Scientist: The target is an aryl-sulfate sulfotransferase from Hyphomicrobiales, possibly just one domain of it: MQPVVHKRSVIIGGHKTSISLEEAFWREVRAIADSRRMTVSALLREIDEARRTPNLSSAIRVYVLEHVRAQADAAHPRVAVSA

The starting binder is an antibody Fv: VH: DVQLQESGPSLVKPSQTLSLTCSVTGDSIEFYMWSWIRKFPGNRLEYMGYVDFDGYTFYNPSLKSRISITRDTSKNQYYLDLNSVTTEDTATYYCANLELFYWGQGTLVTVSA VL: DIVLTQSPATLSVTPGNSVSLSCRASQSVGSDLHWYQQKSHESPRLLIKAASTLASGIPSRFSGSGSGTDFTLSINSVETEDFGMYFCQQSYSPLFTFGGGTKLEIK

Predicted complex (target, then binder):
């Protein structure tokens, strides 16, 4: 099944914003927001405020990738501090 | 401009279901997050819950067994159902978009025999 | 739940004087703290969004400051139309919550 880009309109920092992401990224954004007990809008604002690129959708994809990598690193630590 | 208007009964008997409609004009409810809030006598505001752009709902845990928030995007309306009401549910009920900071005018619902 | 504690509960002021209203959150809400005014039989009116941003159409005598857990609404040179209830509200985490309010009244 091919990924489909979904455009959704959300509010970030009091502004209407359109975001285009593949459904797999939307699912991960919601999962991360749920795990952090945040709304999706609050998480997206946090990503927007921290981003260094002009493209918000790209920043969100990178954020999701880094989150998944951090989870993978935690499951398979490269350097143990104590154990 | 976005306008929100509550409608429904002003008097509901105990043990019945309180049902309210929010009619939205000036924007589409298929976007953003749409909320219900109530203000009790004595000026205490209580957030009740929302329905968002995916149809995802969040409910105040204190109401979770009794509350349902639904929407009809074709009518641009969203709804509150509160089951098994008591006199303690007497309040002014607001629909609102807390992301755009739009509020309806509020509707007083009295729960009384 | 994030509890918002507003103080004082009641604040008496002579018009022309300045006041500050406090809202303290039980845990950090970042800048997702908003201030409303509500007069009898009216809907809440947004004054300040995101801790410090003045809402459209609100007089510049209103200002907001703070982040994290401690927030302040300031009214410079209070006018008679300013008395009523003031609420803070956080939008950082679902269950959104409101403070208990501060009543601003004429001294």
């Amino acid at each position: 099944m091919q990924p489909v880009v979904h455009k959704r309109s959300v509010i970030i920092g009091g502004h209407k914003t359109s975001i285009s992401l593949e459904e797999a990224f939307w699912r991960e954004v919601r999962a991360i927001a749920d795990s952090r007990r945040m709304t999706v809008s609050a998480l997206l604002r946090e990503i927007d405020e921290a981003r260094r690129t002009p493209n918000l959708s790209s920043a969100i994809r990178v954020y999701v990738l880094e989150h998944v990598r951090a989870q993978a690193d935690a499951a398979h630590p490269r350097v143990a501090v104590s154990a | 401009d976005v306008q929100l208007q509550e409608s429904g009964p002003s008097l509901v008997k105990p043990s019945q279901t309180l049902s309210l409609t929010c009619s939205v004009t000036g924007d589409s409810i298929e976007f953003y997050m749409w909320s219900w809030i109530r203000k009790f006598p004595g000026n205490r505001l209580e957030y009740m819950g929302y329905v968002d752009f995916d149809g995802y709902t969040f409910y105040n845990p204190s109401l979770k067994s009794r509350i349902s928030i639904t929407r009809d995007t074709s009518k641009n309306q969203y709804y509150l159902d509160l089951n098994s009401v008591t006199t303690e549910d007497t309040a002014t009920y607001y629909c609102a978009n807390l992301e755009l900071f739009y509020w309806g005018q509020g509707t007083l619902v009295t729960v009384s025999a | 739940d994030i509890v918002l504690t507003q103080s004082p509960a009641t604040l008496s002021v002579t018009p022309g004087n300045s006041v500050s209203l406090s809202c303290r959150a039980s845990q950090s809400v970042g800048s997702d703290l908003h201030w409303y005014q509500q007069k009898s039989h009216e809907s809440p009116r947004l004054l300040i969004k995101a801790a410090s941003t003045l809402a459209s159409g609100i007089p510049s005598r209103f200002s907001g400051s703070g982040s994290g857990t401690d927030f302040t609404l300031s009214i410079n040179s209070v006018e008679t139309e300013d008395f009523g209830m003031y609420f803070c509200q956080q939008s950082y985490s679902p269950l959104f919550t409101f403070g208990g309010g501060t009543k601003l009244e004429i001294k």

What does the site look like?

Colleague: It spans target strand residues such as Arg8, Ser9, Ile11 and Lys16, a loop from Arg37 to Thr39, and helical residues including Arg30, Ser41 and Arg45. VH mainly faces the strands and Arg30, while VL meets the loop and Arg45. Numbering is sequential along each chain, rather than by an antibody scheme. All structures and outcomes here are computed, with no measured affinities behind them.

Scientist: VL Lys49, in the framework, grazes target Gly14. Is Lys49Arg tolerated without loss of affinity?

Colleague: Yes, predicted affinity is about unchanged. Arginine brushes target Gly13 and Gly14, keeping the same charge at a marginal contact. We keep lysine.

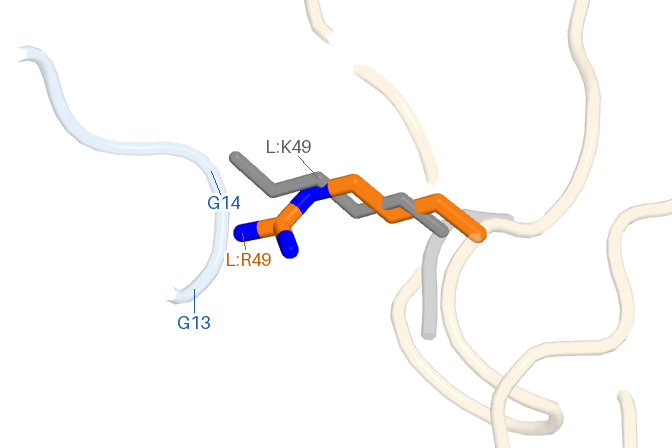
VL Lys49Arg near target Gly13 and Gly14, with the old side chain gray, the new one orange and target residues blue. These views use one predicted model apiece and draw its polar contacts as dashes; the text goes by what most predictions agree on, which may be fewer bonds.

Scientist: VL Gly30, in CDR-L1, has no steady target contact. Does Gly30Ser strengthen the binder's hold?

Colleague: No, predicted binding stays roughly where it was. Serine finds no steady partner either. The pose shifts, with VH Phe53 gaining target Val40 and VL Tyr92 losing target Met38, but glycine stays.

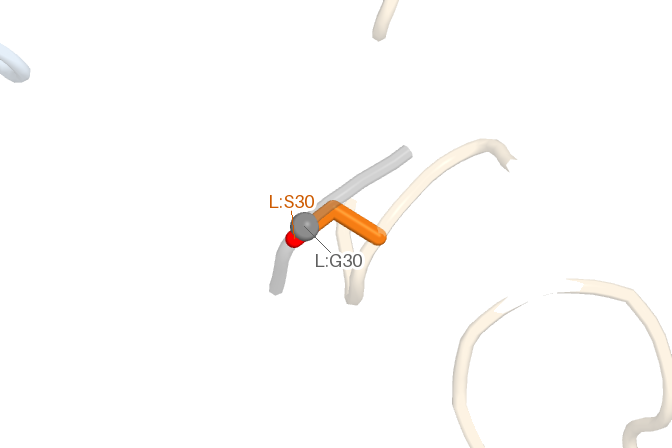
VL Gly30Ser, with no target residue close enough to be drawn.

Scientist: VH Phe31, in CDR-H1, also lacks a steady contact. What would you expect from Phe31Tyr?

Colleague: Expect roughly unchanged binding. Tyrosine rests against target Ser9, but that contact apparently adds little, so the starting design remains our reference.

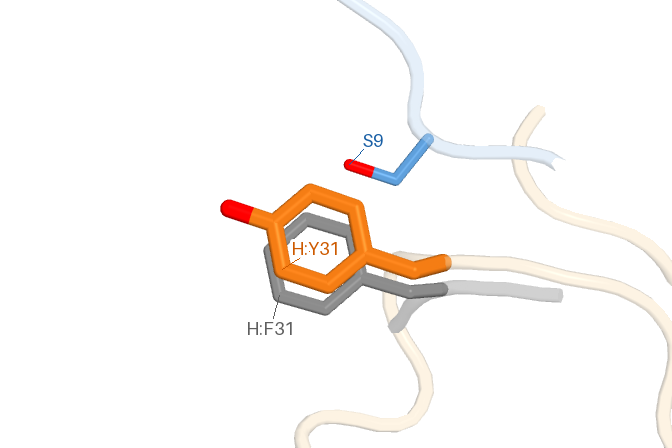
VH Phe31Tyr beside target Ser9.

Scientist: VL Tyr92, in CDR-L3, lies against target Met38. Would Tyr92Asp make the binder better?

Colleague: Probably not; it looks far worse, and the prediction cannot place the mutant reliably. A charged carboxylate may be a poor neighbour for methionine. Yet Gly30Ser loses the same contact harmlessly, so the missing contact alone doesn't explain it.

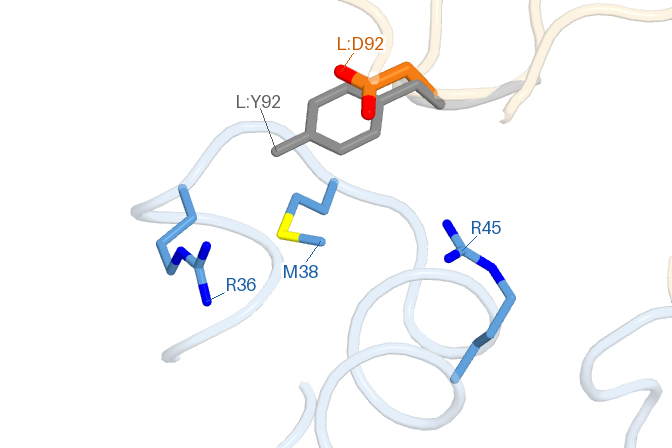
VL Tyr92Asp laid onto the earlier design's pose, with target Arg36, Met38 and Arg45.

Scientist: VH Leu100, in CDR-H3, touches target Ile11. Is Leu100Met tolerated?

Colleague: Yes, with predicted affinity much the same. Methionine still covers Ile11, and VH Tyr50 picks up target Thr39. Either hydrophobic side chain seems to serve, and leucine stays.

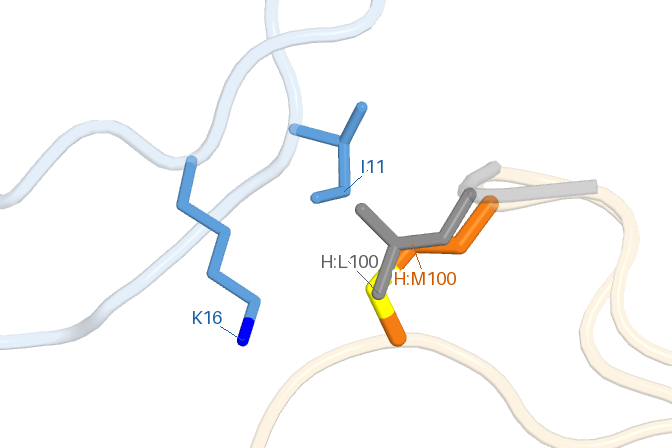
VH Leu100Met with target Ile11 and Lys16.

Scientist: Next door, VH Glu99 sits against target Ile11 and hydrogen-bonds to Ser41. Does Glu99Val strengthen binding?

Colleague: No, predicted binding gets far weaker, and no dependable pose emerges. Valine's side chain cannot make that hydrogen bond, and it removes a negative charge facing an arginine-rich site. Either loss could matter.

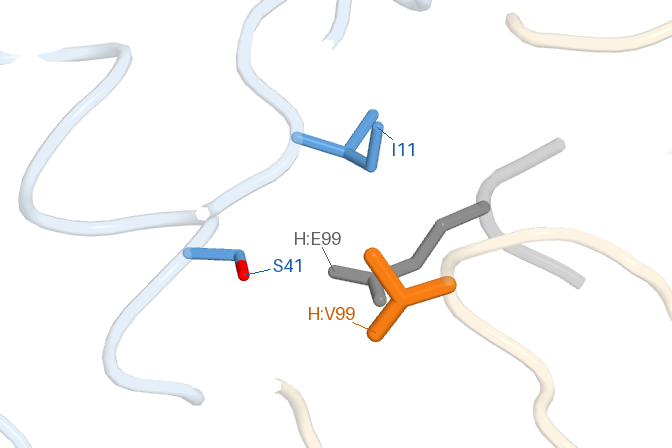
VH Glu99Val with target Ile11 and Ser41.

Scientist: Back to VH Phe31, with no steady partner. What would you expect from Phe31Asn?

Colleague: Expect stronger binding, probably. Asparagine nestles against target Ser9, VH Tyr32 gains a backbone-to-backbone hydrogen bond with that serine, and VH Phe53 reaches target Val40. Tyrosine at position 31 also touches Ser9 without benefit, so perhaps the smaller residue helps by letting the backbones pair. This mutant becomes the best design so far.

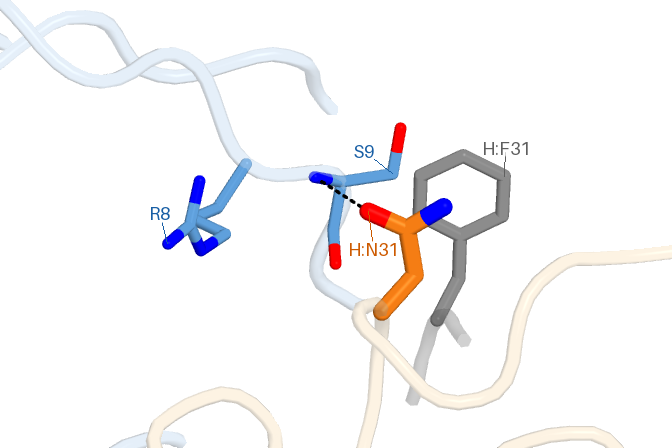
VH Phe31Asn with target Arg8 and Ser9.

Scientist: Besides that backbone bond, VH Tyr32 now lies across target Ser9, Val10, Ile11 and Lys16. Would Tyr32Arg make the binder better?

Colleague: Probably, yes; predicted binding improves. Arginine touches and hydrogen-bonds to Ser9, and VH Met33 gains target Thr39. However, the arginine sits near the like-charged Lys16, and VH Asp27 loses its salt bridge to that lysine, so the contacts don't fully explain the gain. The best design so far now carries VH Asn31 and Arg32.

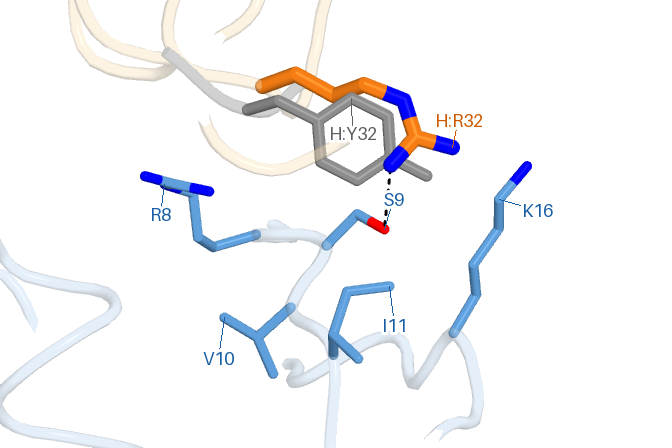
VH Tyr32Arg with target Arg8, Ser9, Val10, Ile11 and Lys16.

Scientist: In that design, VH Tyr56 of CDR-H2 leans on target Arg30 and Asp34 and hydrogen-bonds to Asp34. Is Tyr56Val tolerated?

Colleague: No, predicted affinity falls sharply. Valine makes no steady contact, probably because it is too short to reach the helix. The pose shifts: VL gains contacts with the target loop, but VH Met33 and Tyr50 leave Thr39, and VH Arg32 loses its bond to Ser9.

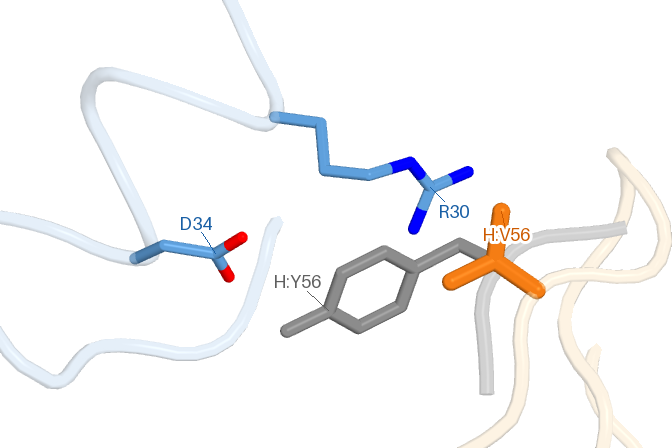
VH Tyr56Val with target Arg30 and Asp34.

Scientist: VH Phe53, in the same CDR, fits against target Arg8, Trp26 and Val40. Does Phe53Tyr strengthen the hold?

Colleague: No, modelled binding is far weaker. Tyrosine keeps Trp26 and Val40 and adds hydrogen bonds to target Ser41 and, through backbone, Arg30. But it leaves Arg8, and the binder moves, pulling VH Met33 and Tyr50 off target Thr39. Accommodating the hydroxyl may cost more than the new bonds return.

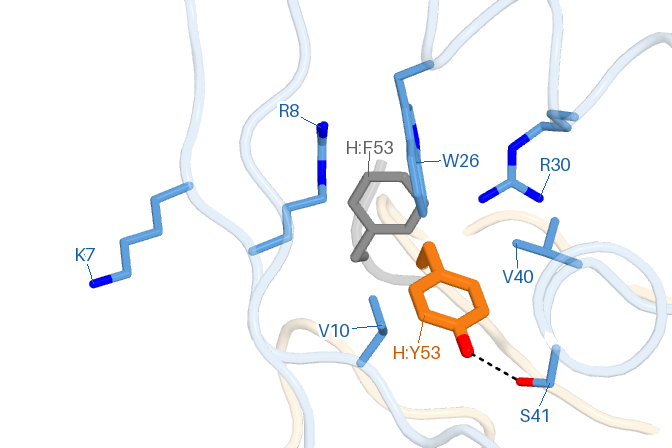
VH Phe53Tyr with target residues including Arg8, Trp26, Arg30, Val40 and Ser41.

Scientist: VH Met33, in CDR-H1, rests on target Thr39. What would you expect from Met33Glu?

Colleague: Expect much weaker binding, likely. Glutamate forms a salt bridge with target Arg8, but in a shifted pose where VH Tyr50 loses target Thr39 and VH Glu99 loses its bond to Ser41. The added charge seems to draw the binder out of a better arrangement.

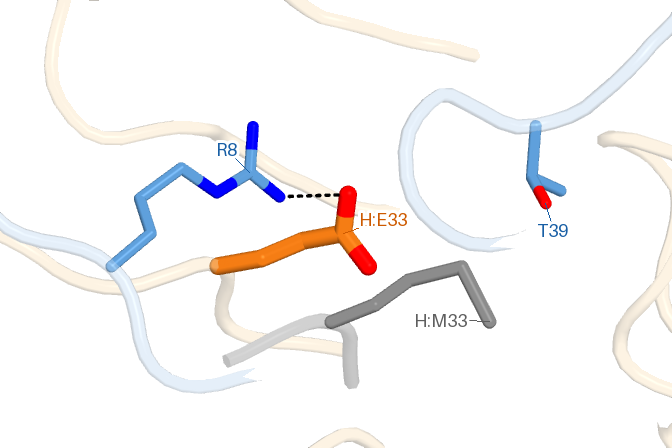
VH Met33Glu with target Arg8 and Thr39.

Scientist: VH Arg32 touches and hydrogen-bonds to target Ser9, with Lys16 close by. Would Arg32Gly make the binder better?

Colleague: Probably not; the prediction is far worse. Glycine makes a backbone bond with Ser9, and as the pose shifts, VH Asp27 regains its salt bridge to Lys16. Since both tyrosine and arginine fare better, a substantial side chain against this strand probably matters more than relieving the repulsion.

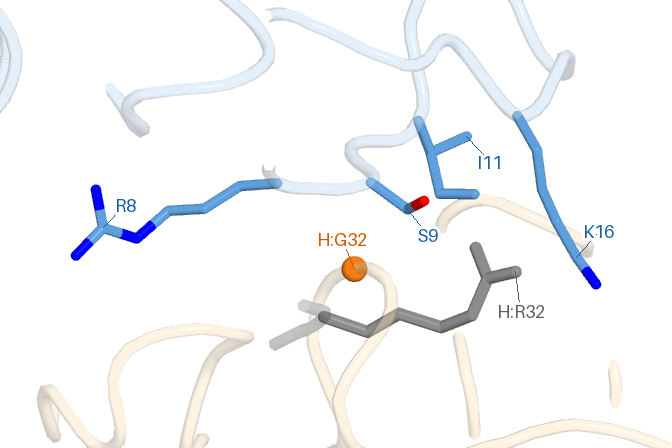
VH Arg32Gly with target Arg8, Ser9, Ile11 and Lys16.

Scientist: VL Asp32, in CDR-L1, forms a salt bridge with target Arg45. Is Asp32Tyr tolerated?

Colleague: No, predicted affinity drops. Tyrosine lies against Arg45, and VH Arg32 loses its hydrogen bond to target Ser9. An aromatic ring can pair well with arginine, but here it seems a poorer partner than an opposite charge.

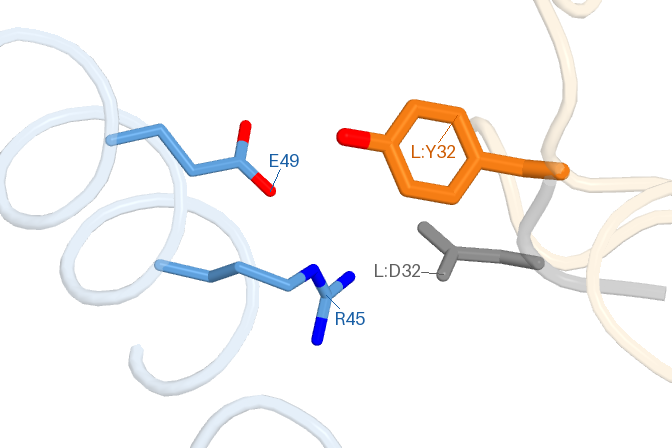
VL Asp32Tyr with target Arg45 and Glu49.

Scientist: In the best design so far, VH Glu99 has a salt bridge with target Arg8 as well as its bond to Ser41. Does Glu99Trp strengthen binding?

Colleague: No, it is predicted to be far weaker, with no trustworthy placement on the target. Small valine and bulky tryptophan both fare badly, which suggests that the missing carboxylate matters more than size.

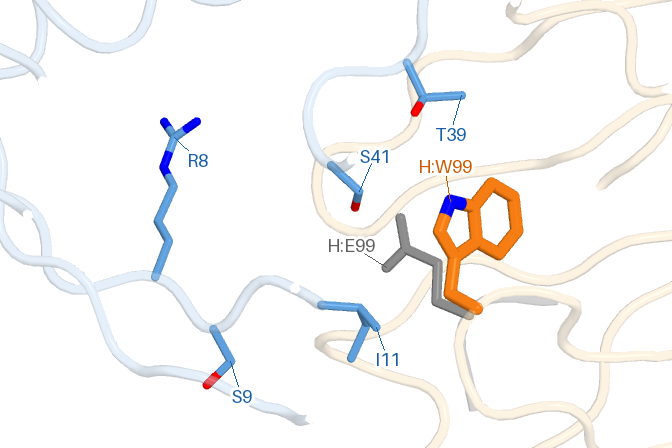
VH Glu99Trp with target Arg8, Ser9, Ile11, Thr39 and Ser41.

Scientist: Return to VH Tyr56, lying on target Arg30 and bonded to Asp34. What would you expect from Tyr56Arg?

Colleague: Expect weaker binding, though the drop is smaller than with valine. Arginine forms a salt bridge with Asp34 but brings its positive charge close to Arg30. The pose shifts, and VH Met33 and Tyr50 lose target Thr39. Tyrosine probably suits this spot because it engages both oppositely charged residues without repelling either.

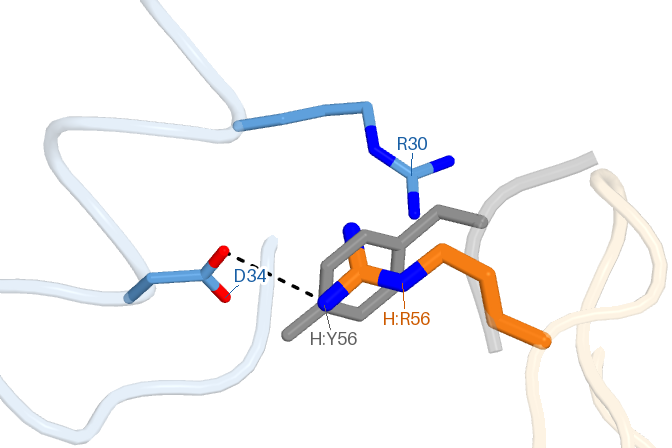
VH Tyr56Arg with target Arg30 and Asp34.

Scientist: And VH Phe53, set against target Arg8, Trp26 and Val40: would Phe53Gln make the binder better?

Colleague: Probably not; predicted binding is worse, though less so than with tyrosine. Glutamine keeps only Trp26, and a shift in pose again takes VH Met33 and Tyr50 off target Thr39. Both replacements add a polar group and lose Arg8, so this patch seems to prefer a plain nonpolar ring.

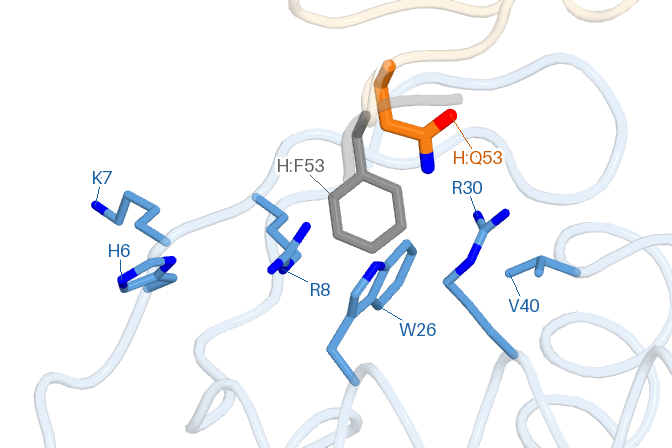
VH Phe53Gln with target residues including Arg8, Trp26, Arg30 and Val40.

Scientist: Which design is best overall?

Colleague: The one with VH Phe31Asn and Tyr32Arg. It is predicted to bind far better than the start, although its modelled interface is only moderately certain.

Its sequence is: VH: DVQLQESGPSLVKPSQTLSLTCSVTGDSIENRMWSWIRKFPGNRLEYMGYVDFDGYTFYNPSLKSRISITRDTSKNQYYLDLNSVTTEDTATYYCANLELFYWGQGTLVTVSA VL: DIVLTQSPATLSVTPGNSVSLSCRASQSVGSDLHWYQQKSHESPRLLIKAASTLASGIPSRFSGSGSGTDFTLSINSVETEDFGMYFCQQSYSPLFTFGGGTKLEIK

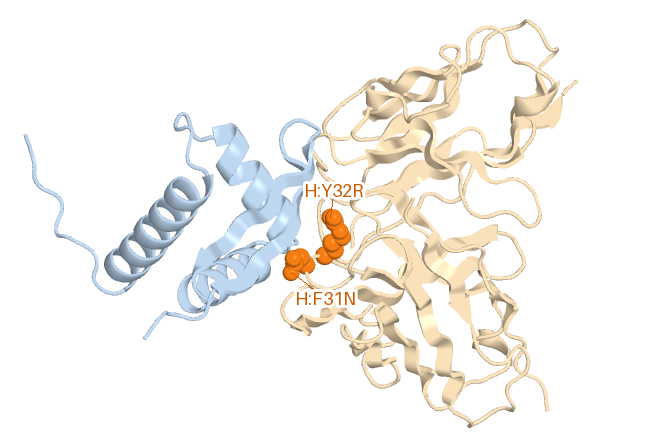
The whole final complex, with the target pale blue, the binder pale orange and the side chains that differ from the start as orange spheres.

Scientist: So what does this target want from a binder?

Colleague: The predictions favor well-placed acids facing its arginines: VH Glu99 for target Arg8 and Ser41, and VL Asp32 for Arg45. VH Asp52 and Asp54 also pair with target Arg30, though no mutant probes them. Along the strand at target Ser9, the predictions favor asparagine over an aromatic at VH 31, and long, hydrogen-bonding arginine at VH 32.

They also favor VH Phe53 against target Arg8, Trp26 and Val40, VH Tyr56 across Arg30 and Asp34, and VH Met33 on Thr39. Leucine or methionine serves at VH 100, by target Ile11, while VL 30 and 49 seem indifferent to the modest changes tried.

The changes to avoid are removing the acid at VH 99 or VL 32, stripping the side chain from VH 32, making VH 53 more polar, shortening or positively charging VH 56, and putting an acid at VH 33 or VL 92. Even on this positively charged site, a new salt bridge can accompany weaker predicted binding when the surrounding contacts are displaced.